Client: My target is a MerR-family transcriptional regulator from the FCB group: MPEFKINRVYYSISEVSKLTGVEPYVLRYWETEFEQLKPSKNKAGNRIYTNRDIKIIMMIKRLLRDEGYTIEGAKKVLRNYNPDEDPTDITIEDGKVKLSKISDPELRQDLIEIKKILELILSKL

The starting nanobody is: QVQLQESGGGLVQPGGSLRLSCAASGSTSSNNIMGWYRQTPGNQRELVATIIDGLPPNYADSLKGRFTISRENAENTVYLQMNSLKPEDTAIYYCKYTQEVTADSSVDYWGQGTQVTVSS

How does it sit?

Consultant: Numbering each chain sequentially, the binder's CDR1 and CDR2 loops gather around target Tyr25 and Tyr29. In CDR3, Glu100 forms a salt bridge with target Arg28, and Asp104 with target Arg47. All structures and outcomes here are computed, not measured.

Client: Binder Asn32 grazes target Tyr25, Ala103 rests on target Pro24, and the Ala103 and Ser105 backbones hydrogen-bond to target Arg28. Would Asn32Tyr + Ala103Arg + Ser105Asn be an upgrade?

Consultant: No, a large predicted downgrade, with no reliable pose. Arginine near target Arg28 may be repelled, but that edit isn't isolated.

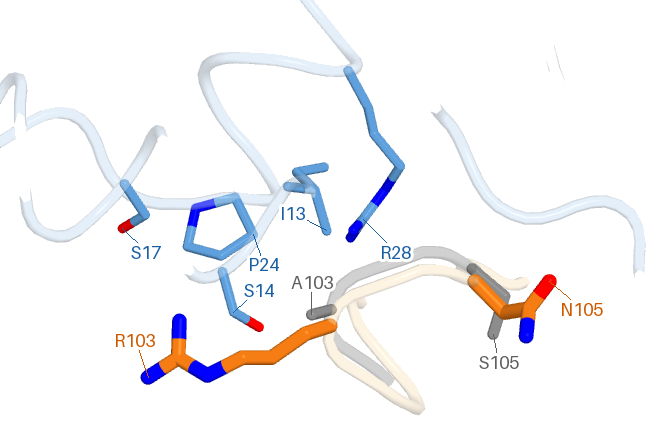
Ala103Arg and Ser105Asn near target Pro24 and Arg28, with old side chains gray, new ones orange and target residues blue. Each close-up shows one of several predicted models, with close polar atoms joined by dashes; a bond that most other predictions lack is treated as absent in the text.

Client: Binder Ser30 and Gly54 skim target Tyr25 and Arg65 respectively, and Ser106 hydrogen-bonds to target Arg28. How does Ser30Pro + Gly54Phe + Ser106Thr rank?

Consultant: Far below the starting baseline in predicted binding, without a dependable placement. Adding proline or removing glycine could distort the loops.

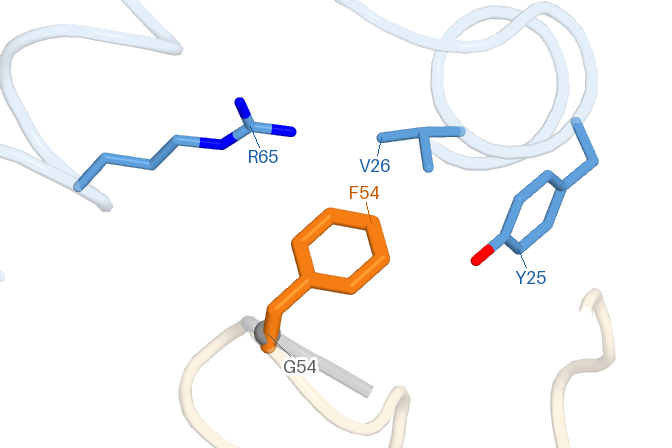
Gly54Phe with target Tyr25, Val26 and Arg65.

Client: Besides that Ser106 bond, binder Pro57 brushes target Ile71, while Asp108 has no steady partner. Does binding go down with Pro57Val + Ser106Asp + Asp108Glu?

Consultant: No, it is predicted to rise, making this the baseline. Asp106 forms a salt bridge with target Arg28, the likeliest cause, since Val57 and Glu108 make no steady contact. Binder Asn58 replaces Thr50 in bonding to target Tyr29, and Leu55 leaves target Trp30 and Leu64.

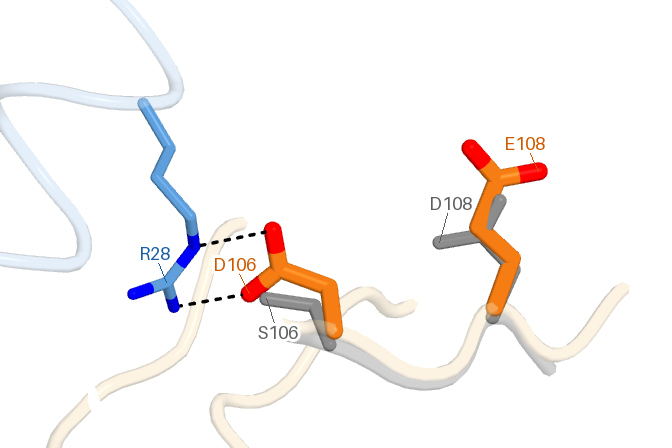
Ser106Asp and Asp108Glu with target Arg28.

Client: Binder Asp104 lies against target Asn46 and holds Arg47 by charge and hydrogen bonds; Asn32 still grazes target Tyr25. Asn32Val + Asp104Trp: gain, loss or wash?

Consultant: A predicted loss. Val32 stays peripheral, while Trp104 meets target Ile13 and Asn46 but gives up Arg47. Extra packing apparently cannot replace those polar bonds.

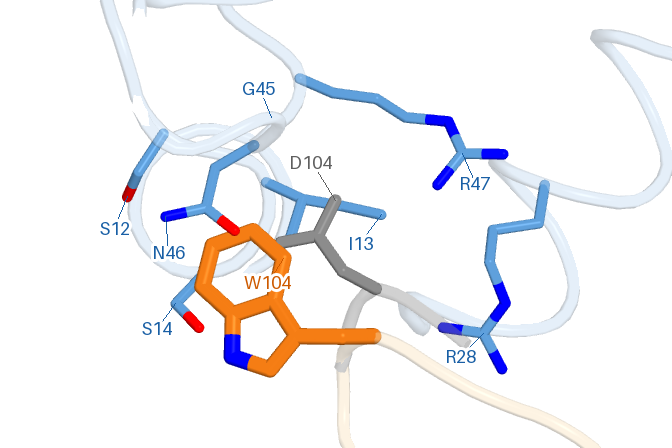
Asp104Trp among target Ile13, Asn46 and Arg47.

Client: Binder Asp53 skims target Tyr25, and Asn58 bonds to target Tyr29 and Glu33 while touching Ile71. Would Asp53Tyr + Asn58Tyr + Asp104Ile, which also replaces Arg47's partner, hurt?

Consultant: Yes, it's predicted to hurt badly, and no convincing pose emerges. Isoleucine cannot form the salt bridge, though the bulky tyrosines may also contribute.

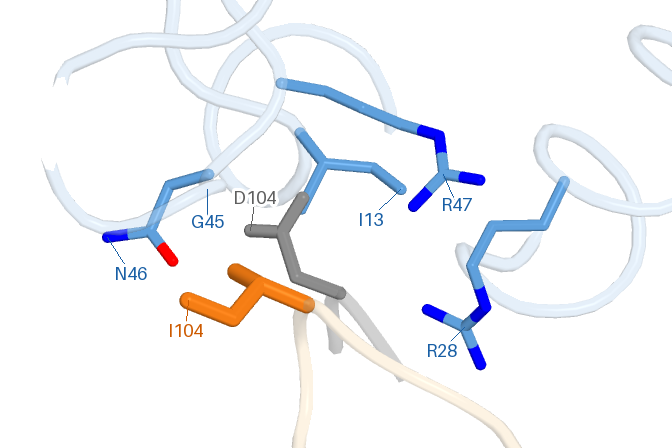
Asp104Ile near target Asn46 and Arg47.

Client: Binder Gly54 brushes target Arg65, and Asp106 pairs with target Arg28. Suppose we swap in Gly54Pro + Asp106Gly. An upgrade?

Consultant: No, a steep computed downgrade, with placement uncertain. Glycine removes the charge facing Arg28, and proline may strain CDR2.

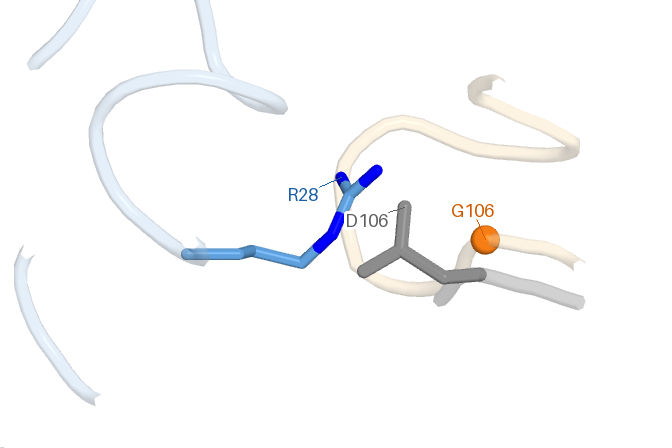
Asp106Gly beside target Arg28.

Client: Binder Leu55 leans on target Tyr29, with Asn32 near target Tyr25 and Asp104 on target Arg47. Where does Asn32Gln + Leu55Asp + Asp104Gly rank?

Consultant: Far below the baseline, by prediction. There are no trustworthy contacts to read, but losing Asp104 is again a plausible cause.

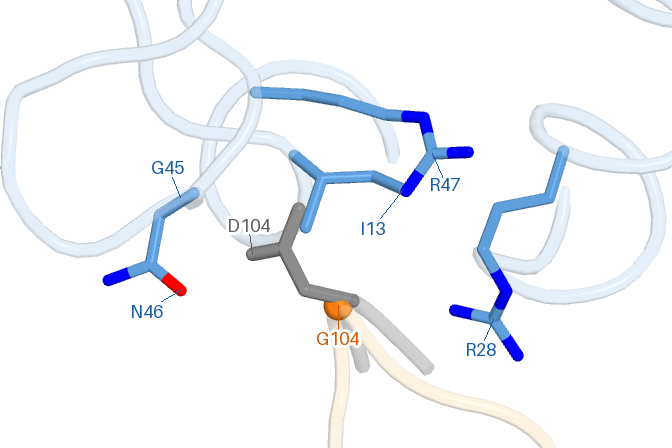
Asp104Gly near target Asn46 and Arg47.

Client: Returning to binder Gly54 by target Arg65 and Asp106 on target Arg28, does binding fall with Gly54Asp + Asp106Glu?

Consultant: Yes, it is expected to fall. Glu106 keeps the salt bridge but loses the packing, Asp54 finds no steady partner, and Leu55 shifts from target Tyr29 to Trp30. The longer acid may fit less snugly, or CDR2 may need its glycine.

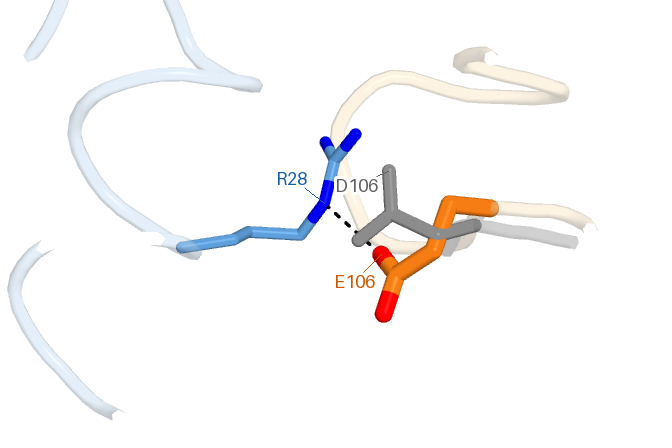
Asp106Glu beside target Arg28.

Client: Binder Asn31 and Ile33 both press on target Tyr25, and Ile33 also on Tyr29. Quick check on Asn31Gly + Ile33Val: gain, loss or wash?

Consultant: A predicted wash, so the baseline stays. Both smaller residues ease off Tyr25, though Val33 keeps Tyr29. CDR2 loses some contacts, but Asp53 engages target Tyr25 and Val57 reaches Tyr29, perhaps compensating.

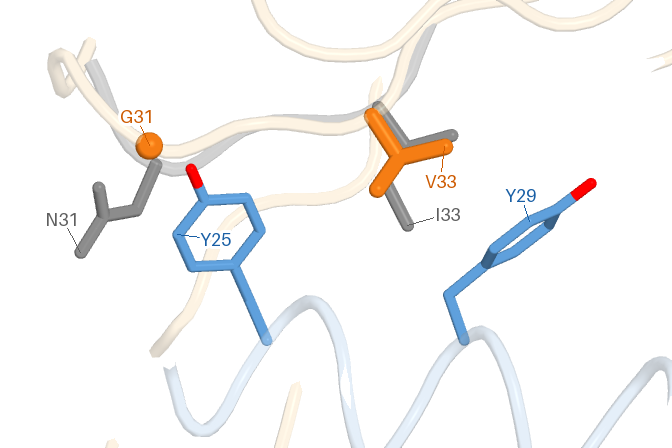
Ile33Val and Asn31Gly with target Tyr25 and Tyr29.

Client: Binder Leu55 touches target Tyr29, and Thr102's backbone bonds to target Arg28. Would Leu55Val + Thr102Asn hurt?

Consultant: No, it's predicted to help, and this design becomes the baseline. Val55 makes no steady contact, Val57 takes over against Tyr29, and Asn102 keeps the backbone bond. Several contacts disappear, including binder Ser105's bond to Arg28, so the interface doesn't readily explain the gain.

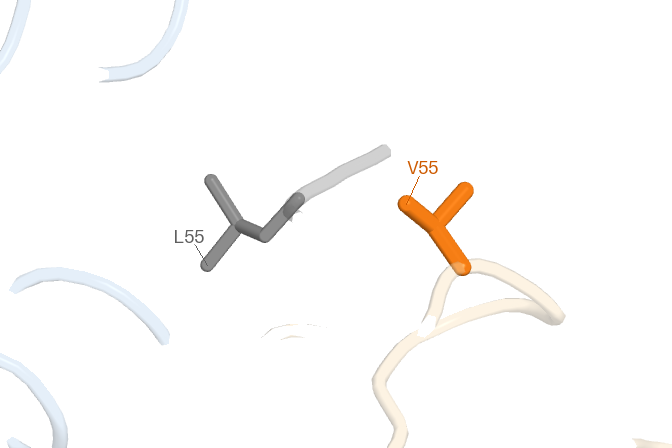
Leu55Val, with the old binder laid onto the new pose and no target residue close enough to draw.

Client: Binder Ala103 sits on target Pro24 and bonds to Arg28, which Ser105 now grazes and Asp106 pairs with. Is Ala103Leu + Ser105Arg + Asp106Glu an upgrade?

Consultant: No, a large modelled downgrade. Leu103 and Glu106 preserve those contacts, and Arg105 bonds to target Ala44's backbone, but binder Glu100 loses hold of target Tyr25. The larger side chains may displace CDR3.

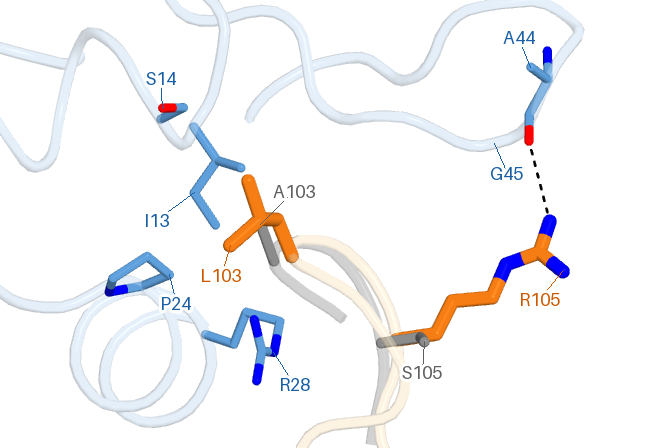
Ala103Leu and Ser105Arg near target Pro24, Arg28 and Ala44.

Client: Binder Asp53 now hydrogen-bonds to target Tyr25, while Asn102 and Asp104 hold target Arg28 and Arg47 respectively. How does Asp53Leu + Asn102Gln + Asp104Tyr rank?

Consultant: Far below the baseline in the predictions, with no settled pose. Removing both aspartates probably sacrifices their polar bonds.

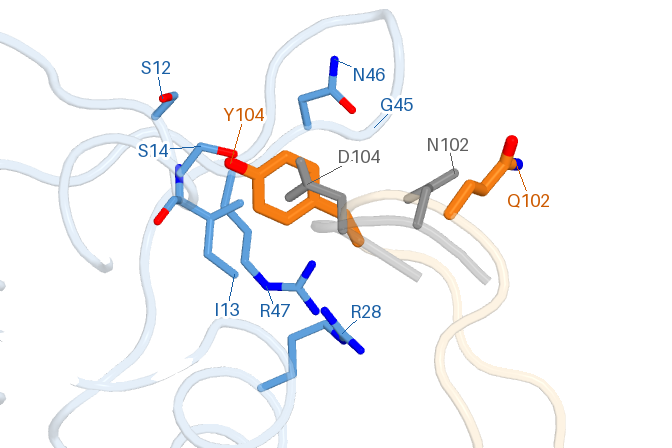
Asp104Tyr and Asn102Gln laid onto the earlier pose, near target Arg28 and Arg47.

Client: Binder Asn31 touches target Tyr25, Ile33 both tyrosines, and Asn58 target Glu33 and Ile71. Does binding drop with Asn31Glu + Ile33Leu + Asn58Ala?

Consultant: Yes, predicted binding drops sharply, leaving no credible arrangement. Alanine cannot keep the side-chain hydrogen bond to Glu33, and leucine's different branching may suit the rings poorly.

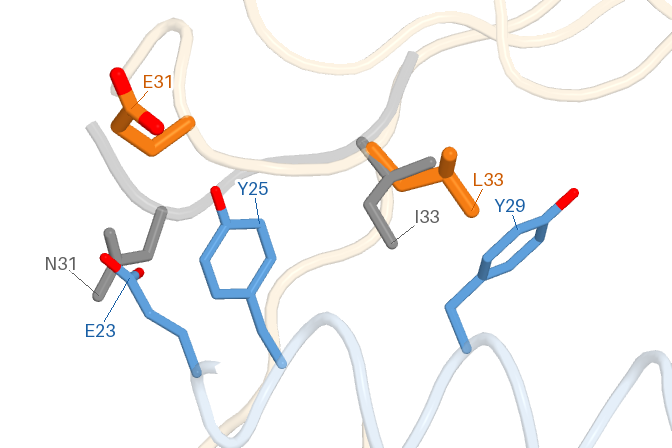
Asn31Glu and Ile33Leu laid onto the earlier pose, near target Glu23, Tyr25 and Tyr29.

Client: Binder Asn31 and Asn58 have those same partners, and Ser30 has no steady one. Ser30Asn + Asn31Ile + Asn58Glu: gain, loss or wash?

Consultant: A predicted gain, and the new baseline. Asn30 and Ile31 make no lasting contact. Glu58 keeps target Ile71 and hydrogen-bonds to Tyr29, as does binder Thr50, while Asn32 and Asp53 settle against target Tyr25. Better engagement of the tyrosines may outweigh the like charge of nearby target Glu33.

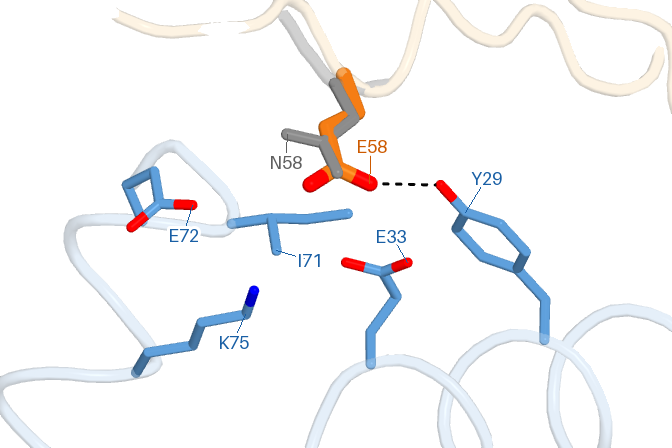
Asn58Glu among target Tyr29, Glu33 and Ile71.

Client: With binder Glu58 on target Tyr29 and near Glu33, Ser105 skimming target Arg28 and Asp106 paired with it, would Glu58Lys + Ser105Tyr + Asp106Tyr hurt?

Consultant: Yes, it's predicted to hurt greatly, with no reliable placement. Lysine might complement Glu33, but the lost salt bridge and added CDR3 bulk could mask any benefit.

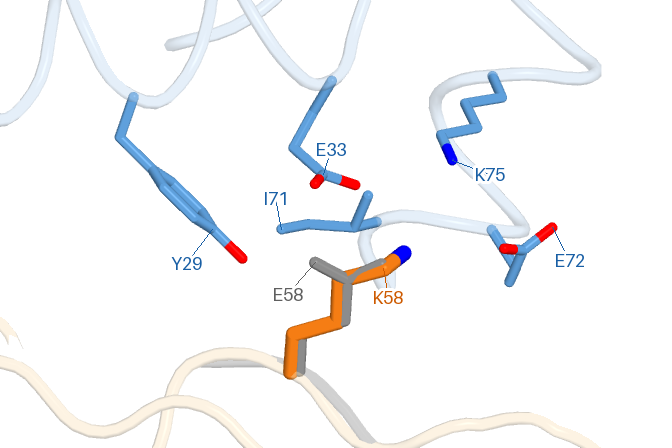
Glu58Lys laid onto the earlier pose, near target Tyr29, Glu33 and Ile71.

Client: Which design is best overall?

Consultant: The one carrying Ser30Asn + Asn31Ile + Leu55Val + Pro57Val + Asn58Glu + Thr102Asn + Ser106Asp + Asp108Glu. Its predicted binding is far better than the start's, with moderate confidence in the interface: QVQLQESGGGLVQPGGSLRLSCAASGSTSNINIMGWYRQTPGNQRELVATIIDGVPVEYADSLKGRFTISRENAENTVYLQMNSLKPEDTAIYYCKYTQEVNADSDVEYWGQGTQVTVSS

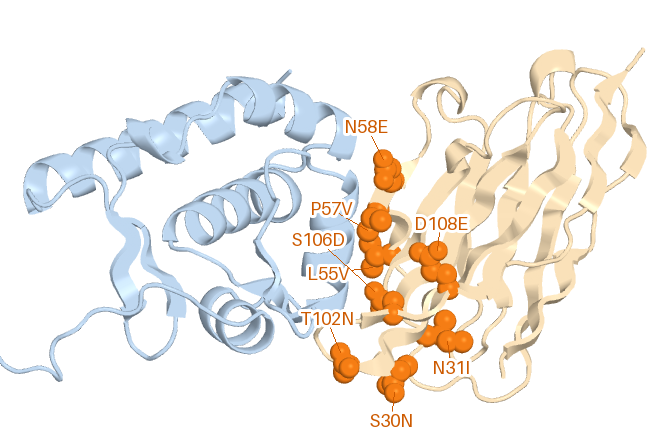
The final complex, target pale blue and binder pale orange, with changed side chains as orange spheres.

Client: So what does this target want?

Consultant: The predictions favor CDR3 acids facing its arginines: Glu100 and a short Asp106 for target Arg28, and Asp104 for target Arg47. Around target Tyr25 and Tyr29, they favor hydrophobic packing from binder Ile33, Ile52 and Val57, with hydrogen bonds from Thr50, Asp53 and Glu58. They disfavor designs that replace Asp104, Asp106 or Gly54, or enlarge Ala103 and Ser105. Because the edits come in groups, each position's share remains an inference.